Client: The target is a GNAT family acetyltransferase from Geomicrobium, with this sequence: MFDYTVRAATVHDALQLSNLRQLVDKETDHLDREEGEQVLSEAQFREILIKDHEEENRYCVVAEHNQQLVGFARLQGSNLKRFQHHVEFGAAIQKSHWGKRLGTRLLQDCLSYADDHQLAKVTLRVQESNYKALQLYKNYDFVIEGTLNDDKRMPDGTLQHTVLMARFLT

The starting minibinder is: MRRRPRFLRRIEYRGRAAWEDEDGTIYALYRTRAGRAYLARRRLTPRGWEFSLLEESPDLTEAAAEAVIRR

Where do they meet?

Consultant: The binder's sheet covers target helices carrying Gln108, Asp109, Ser112, Asp116 and Tyr140, and pairs with the target strand around Val6 and Ala8. All structures and binding effects here are computed, not measured.

Client: Taking this design as the incumbent, what does the binder replacement Arg33Ser do?

Consultant: It ranks about the same. This loop position keeps its backbone hydrogen bond to target Asp141, and serine adds another, but neighboring Ala34 loses its contacts. The incumbent stays.

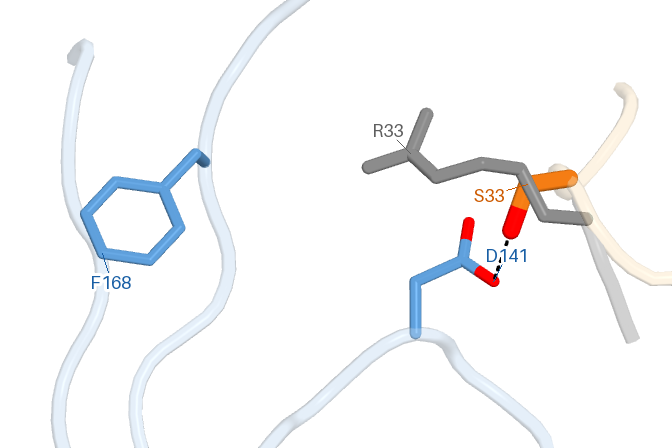
Arg33Ser near Asp141 and Phe168, with the old side chain gray, the new one orange and target residues blue. Each close-up shows one of several predicted models, with close polar atoms joined by dashes; the text goes by what most predictions agree on, which may be fewer bonds.

Client: And Arg42Thr, in strand 4?

Consultant: That is predicted to bind worse. Arginine forms a salt bridge with target Asp109 and hydrogen-bonds to its backbone and to Tyr59. Threonine is short and uncharged, probably unable to substitute, and the candidate has no reliable placement.

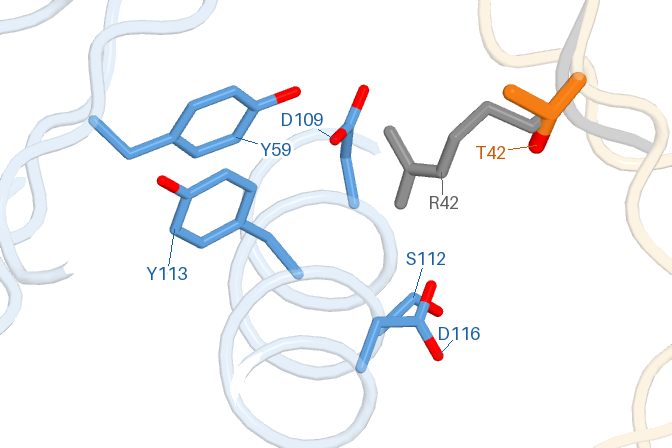
Arg42Thr with target Tyr59, Asp109 and Asp116.

Client: What about Arg33Thr?

Consultant: The prediction hardly moves. Like serine, threonine keeps the backbone bond to target Asp141 and adds another, suggesting that arginine's charge is dispensable here.

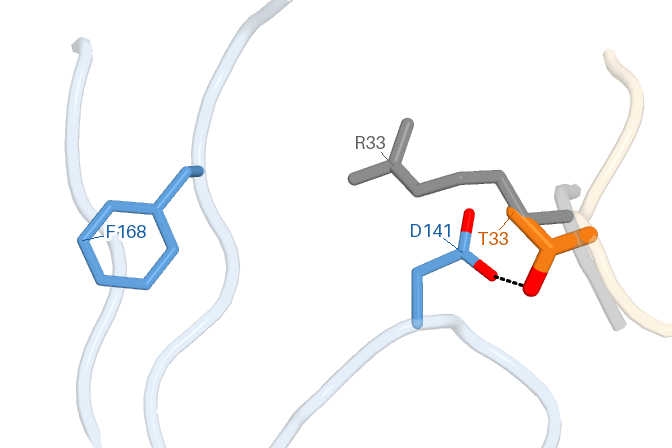
Arg33Thr beside target Asp141 and Phe168.

Client: Phe51Tyr, in strand 5?

Consultant: It comes out level. The ring still rests against target Gln108 and Asp109, and the backbone still pairs with Val6. Added contact with Val6 and a hydrogen bond to Gln108 bring no clear benefit, so phenylalanine stays.

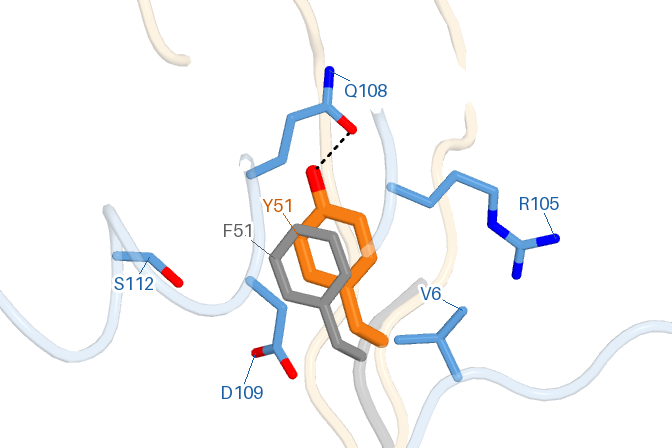
Phe51Tyr among target Val6, Gln108 and Asp109.

Client: Suppose Arg16Ala and Phe51Leu come together.

Consultant: The pair ranks lower, with an uncertain binding position. Alanine cannot keep strand 2's salt bridge to target Asp115, and leucine lacks the ring that lies against Gln108 and Asp109. Either loss could be responsible.

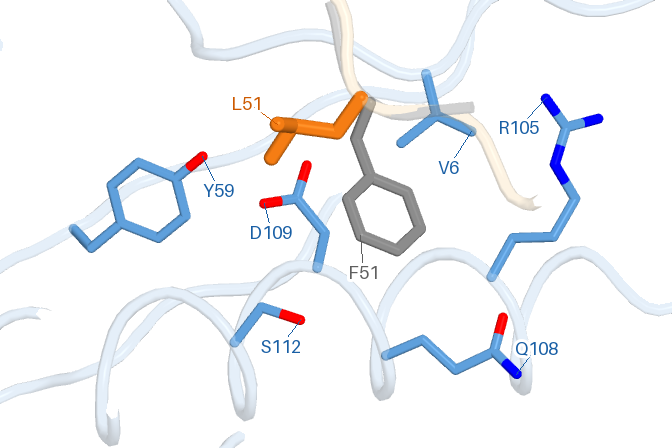
Phe51Leu laid onto the earlier design's pose, near target Gln108 and Asp109.

Client: Thr32Asn with Glu56Ile?

Consultant: That combination is expected to hurt, and its placement is unresolved. Thr32, in strand 3, hydrogen-bonds to the backbone of target Asn139, while Glu56, in strand 5, engages Arg101 and Tyr140. Isoleucine cannot make those polar contacts, though asparagine may share the blame.

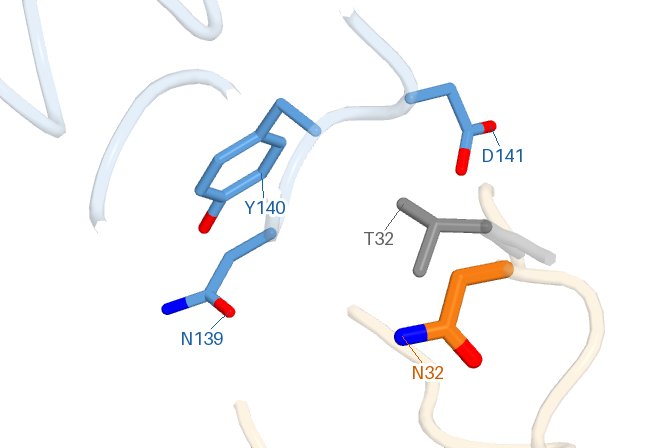
Thr32Asn laid onto the earlier design's pose, beside target Asn139, Tyr140 and Asp141.

Client: How does Phe51Gln fare?

Consultant: It is a poorer predicted binder, with no dependable docking. Since tyrosine is tolerated, the surface at target Gln108 and Asp109 seems to prefer a broad aromatic ring to a flexible amide.

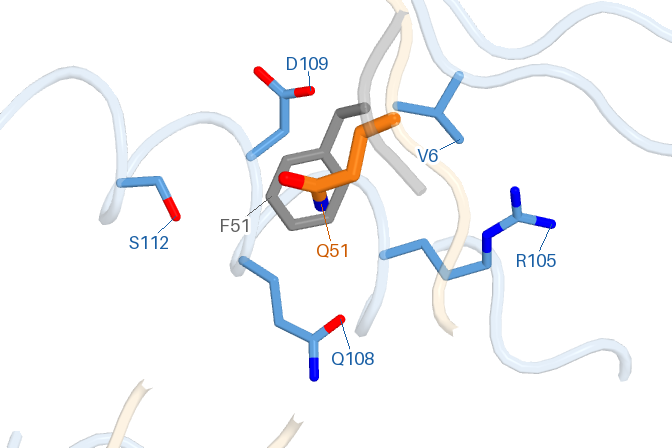
Phe51Gln near target Val6, Gln108 and Asp109.

Client: Arg14Lys plus Tyr30Met?

Consultant: This candidate comes out behind in the prediction, and its position is unclear. Arg14, in a loop, hydrogen-bonds to the backbone of target Asp116, and Tyr30, in strand 3, lies against Ser112. Lysine offers fewer hydrogen-bond donors and methionine has no ring, but their effects cannot be separated.

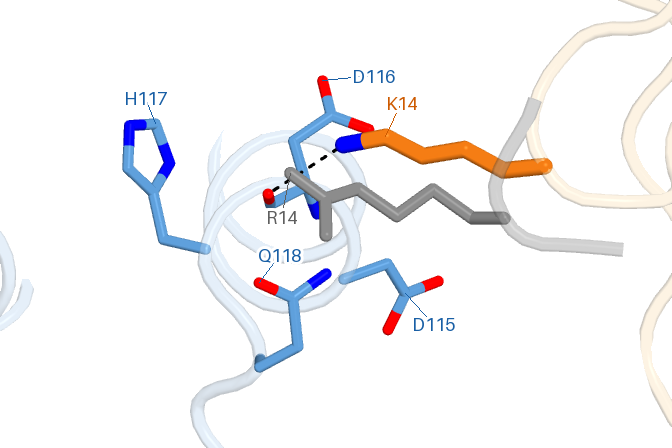
Arg14Lys near target Asp115, Asp116 and His117.

Client: What about Tyr38Phe, in strand 4?

Consultant: Predicted binding is essentially unchanged. Either ring contacts target Gln108 and Tyr140, so the hydroxyl appears unnecessary in this design. The incumbent keeps tyrosine.

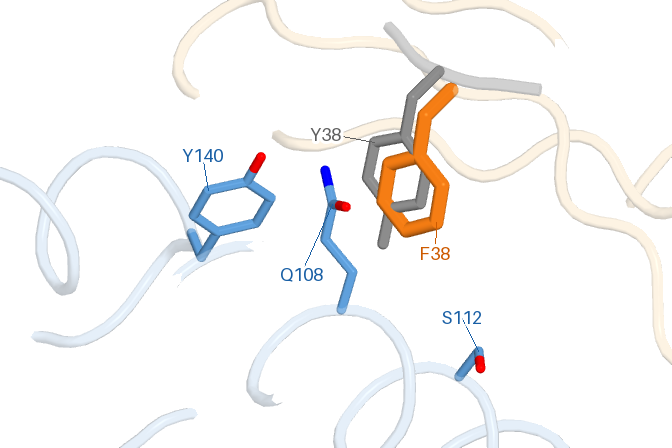
Tyr38Phe with target Gln108, Ser112 and Tyr140.

Client: And Tyr30Arg?

Consultant: It ranks lower and finds no convincing fit. Although target Asp115 and Asp116 are nearby, a positive charge apparently cannot make up for the ring against Ser112.

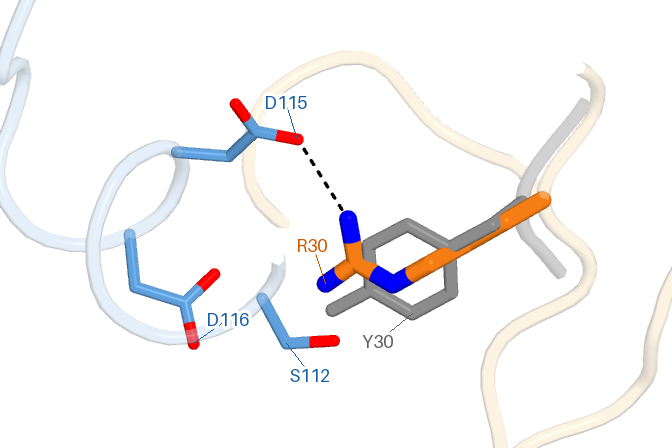
Tyr30Arg near target Ser112, Asp115 and Asp116.

Client: What does Thr32Tyr do?

Consultant: It is predicted to bind better and becomes the incumbent. Tyrosine gives up the hydrogen bond to target Asn139 but keeps contact with Tyr140 and reaches Arg167. That larger surface may outweigh the losses, which include binder Tyr13's hydrogen bond to Asp116 and Arg16's salt bridge to Asp115.

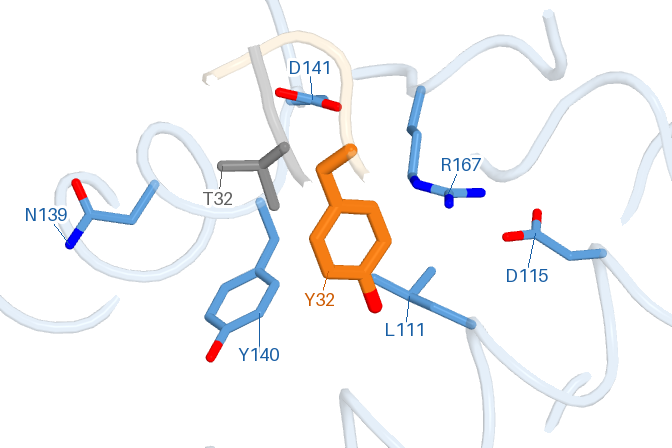
Thr32Tyr among target Asn139, Tyr140 and Arg167.

Client: On that background, Arg36Gln with Trp49Glu?

Consultant: The pair comes out far ahead in the prediction, and both carry forward. In strand 4, Arg36 only grazes target Asn139 and Tyr140, whereas glutamine settles against them. Position 49, in strand 5, keeps its backbone pairing with Ala8. Binder Arg16 regains target Asp115, and Tyr32 reaches Leu111. Less positive charge may suit a site bordered by target Arg7 and Arg101, but neither replacement can be credited alone.

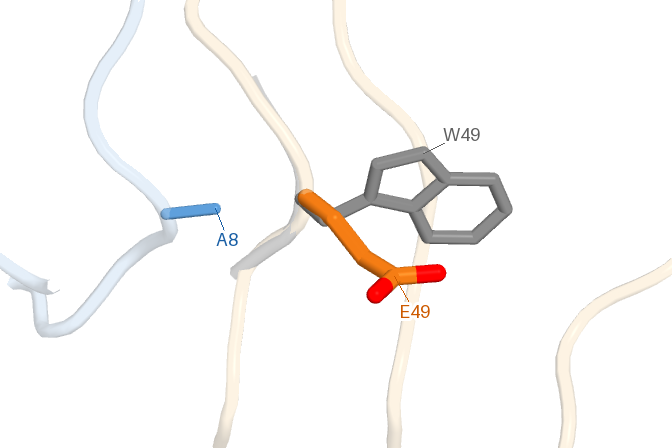
Trp49Glu beside target Ala8.

Client: Then Gln36Lys and Tyr38Arg?

Consultant: They are expected to hurt greatly, leaving no trustworthy arrangement. In this incumbent, Gln36 sits against target Asn139 and Tyr140, and Tyr38 hydrogen-bonds to Ser112 and the Gln108 backbone. Long cationic chains may fit this patch poorly, though either could be the cause.

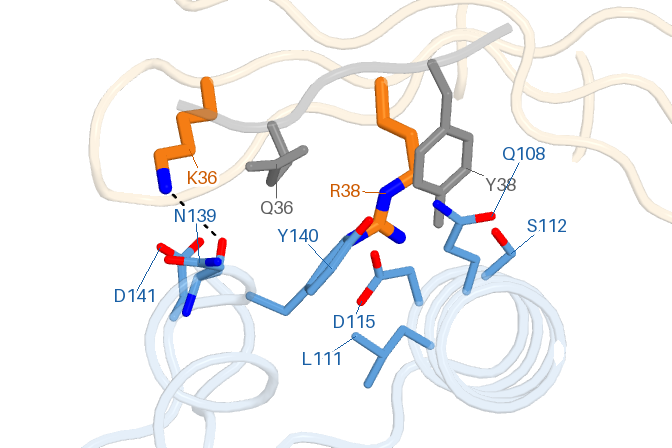
Tyr38Arg and Gln36Lys near target Gln108, Ser112, Asn139 and Tyr140.

Client: Tyr30Leu together with Arg33Leu?

Consultant: That ranks far lower, with no settled binding mode. Leucine lacks the ring and hydroxyl with which Tyr30 now touches target Ser112 and bonds to Asp116. Arg33 holds Asp141 only through its backbone, so position 30 is the likelier cause, though the pair cannot prove it.

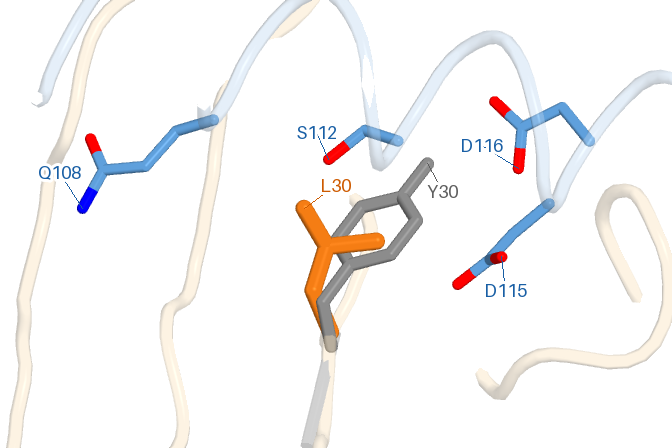
Tyr30Leu laid onto the earlier design's pose, near target Ser112 and Asp116.

Client: Leu53Ile, in strand 5?

Consultant: It is a better predicted binder and takes over as incumbent. Leucine merely brushes target Gln108, while isoleucine nestles against both Gln108 and Arg105. Binder Glu56 also trades its hydrogen bond to Tyr140 for a salt bridge with Arg105. Isoleucine's branching suits strands and may improve the fit.

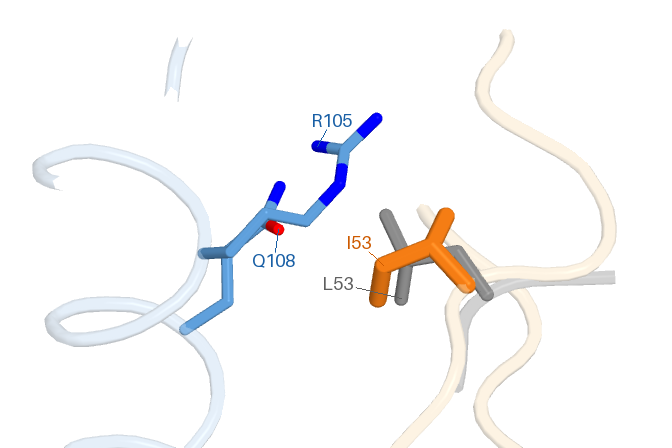
Leu53Ile against target Arg105 and Gln108.

Client: What about Arg42Leu?

Consultant: It is predicted to bind far worse. Arginine's bonds to target Tyr59, Asp109 and now Asp116 vanish, and the binder adopts a different pose, with leucine just skimming Ile144. As with threonine, this acidic patch appears to need the long, positive side chain.

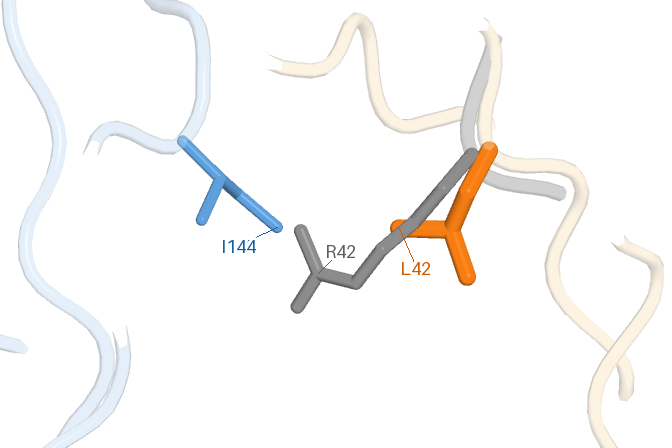
Arg42Leu near target Ile144, with the old binder laid onto the new pose.

Client: And Arg33Gln?

Consultant: It ranks about level, so arginine stays. The backbone bond to target Asp141 persists, while binder Arg16 loses its salt bridge to Asp115 without evident cost.

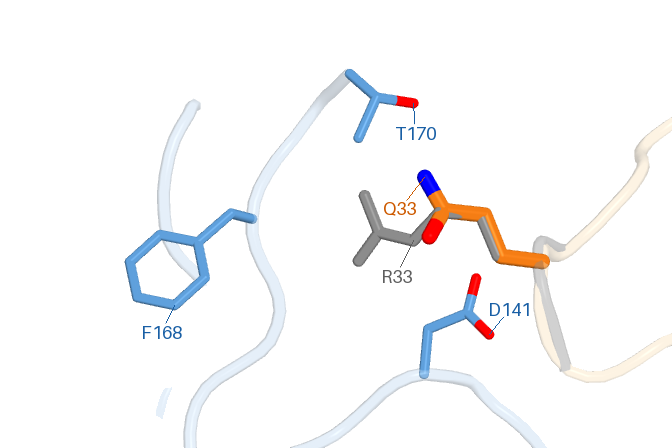
Arg33Gln near target Asp141, Phe168 and Thr170.

Client: Which design is best overall?

Consultant: The one carrying Thr32Tyr, Arg36Gln, Trp49Glu and Leu53Ile. It ranks far higher than the start, with a confidently predicted interface: MRRRPRFLRRIEYRGRAAWEDEDGTIYALYRYRAGQAYLARRRLTPRGEEFSILEESPDLTEAAAEAVIRR

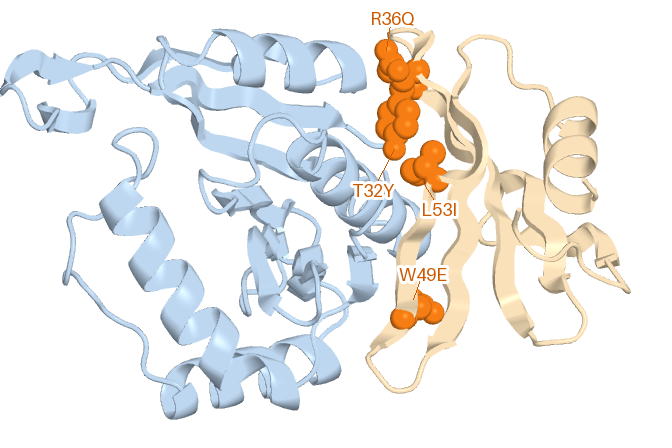
The final complex, target pale blue and binder pale orange, with side chains that differ from the start as orange spheres.

Client: So what does this target want from a binder?

Consultant: The predictions favor Arg42 reaching target Tyr59, Asp109 and Asp116, and strand 5 pairing with Val6 and Ala8. They favor aromatic rings over the helices: Tyr30 at Ser112, Tyr32 at Tyr140 and Arg167, and phenylalanine or tyrosine at 51 against Gln108 and Asp109. Position 38 accepts either ring, at least in the starting design. Isoleucine suits 53, beside target Arg105, and Gln36 and Glu49 are favored as a pair. Position 33 contributes its backbone and tolerates several polar side chains.

They argue against short or hydrophobic replacements for Arg42, arginine at 30, glutamine at 51, and positive charges at 36 and 38 together. Extra hydrogen bonds alone, as at 33 and 51, bring no clear predicted gain.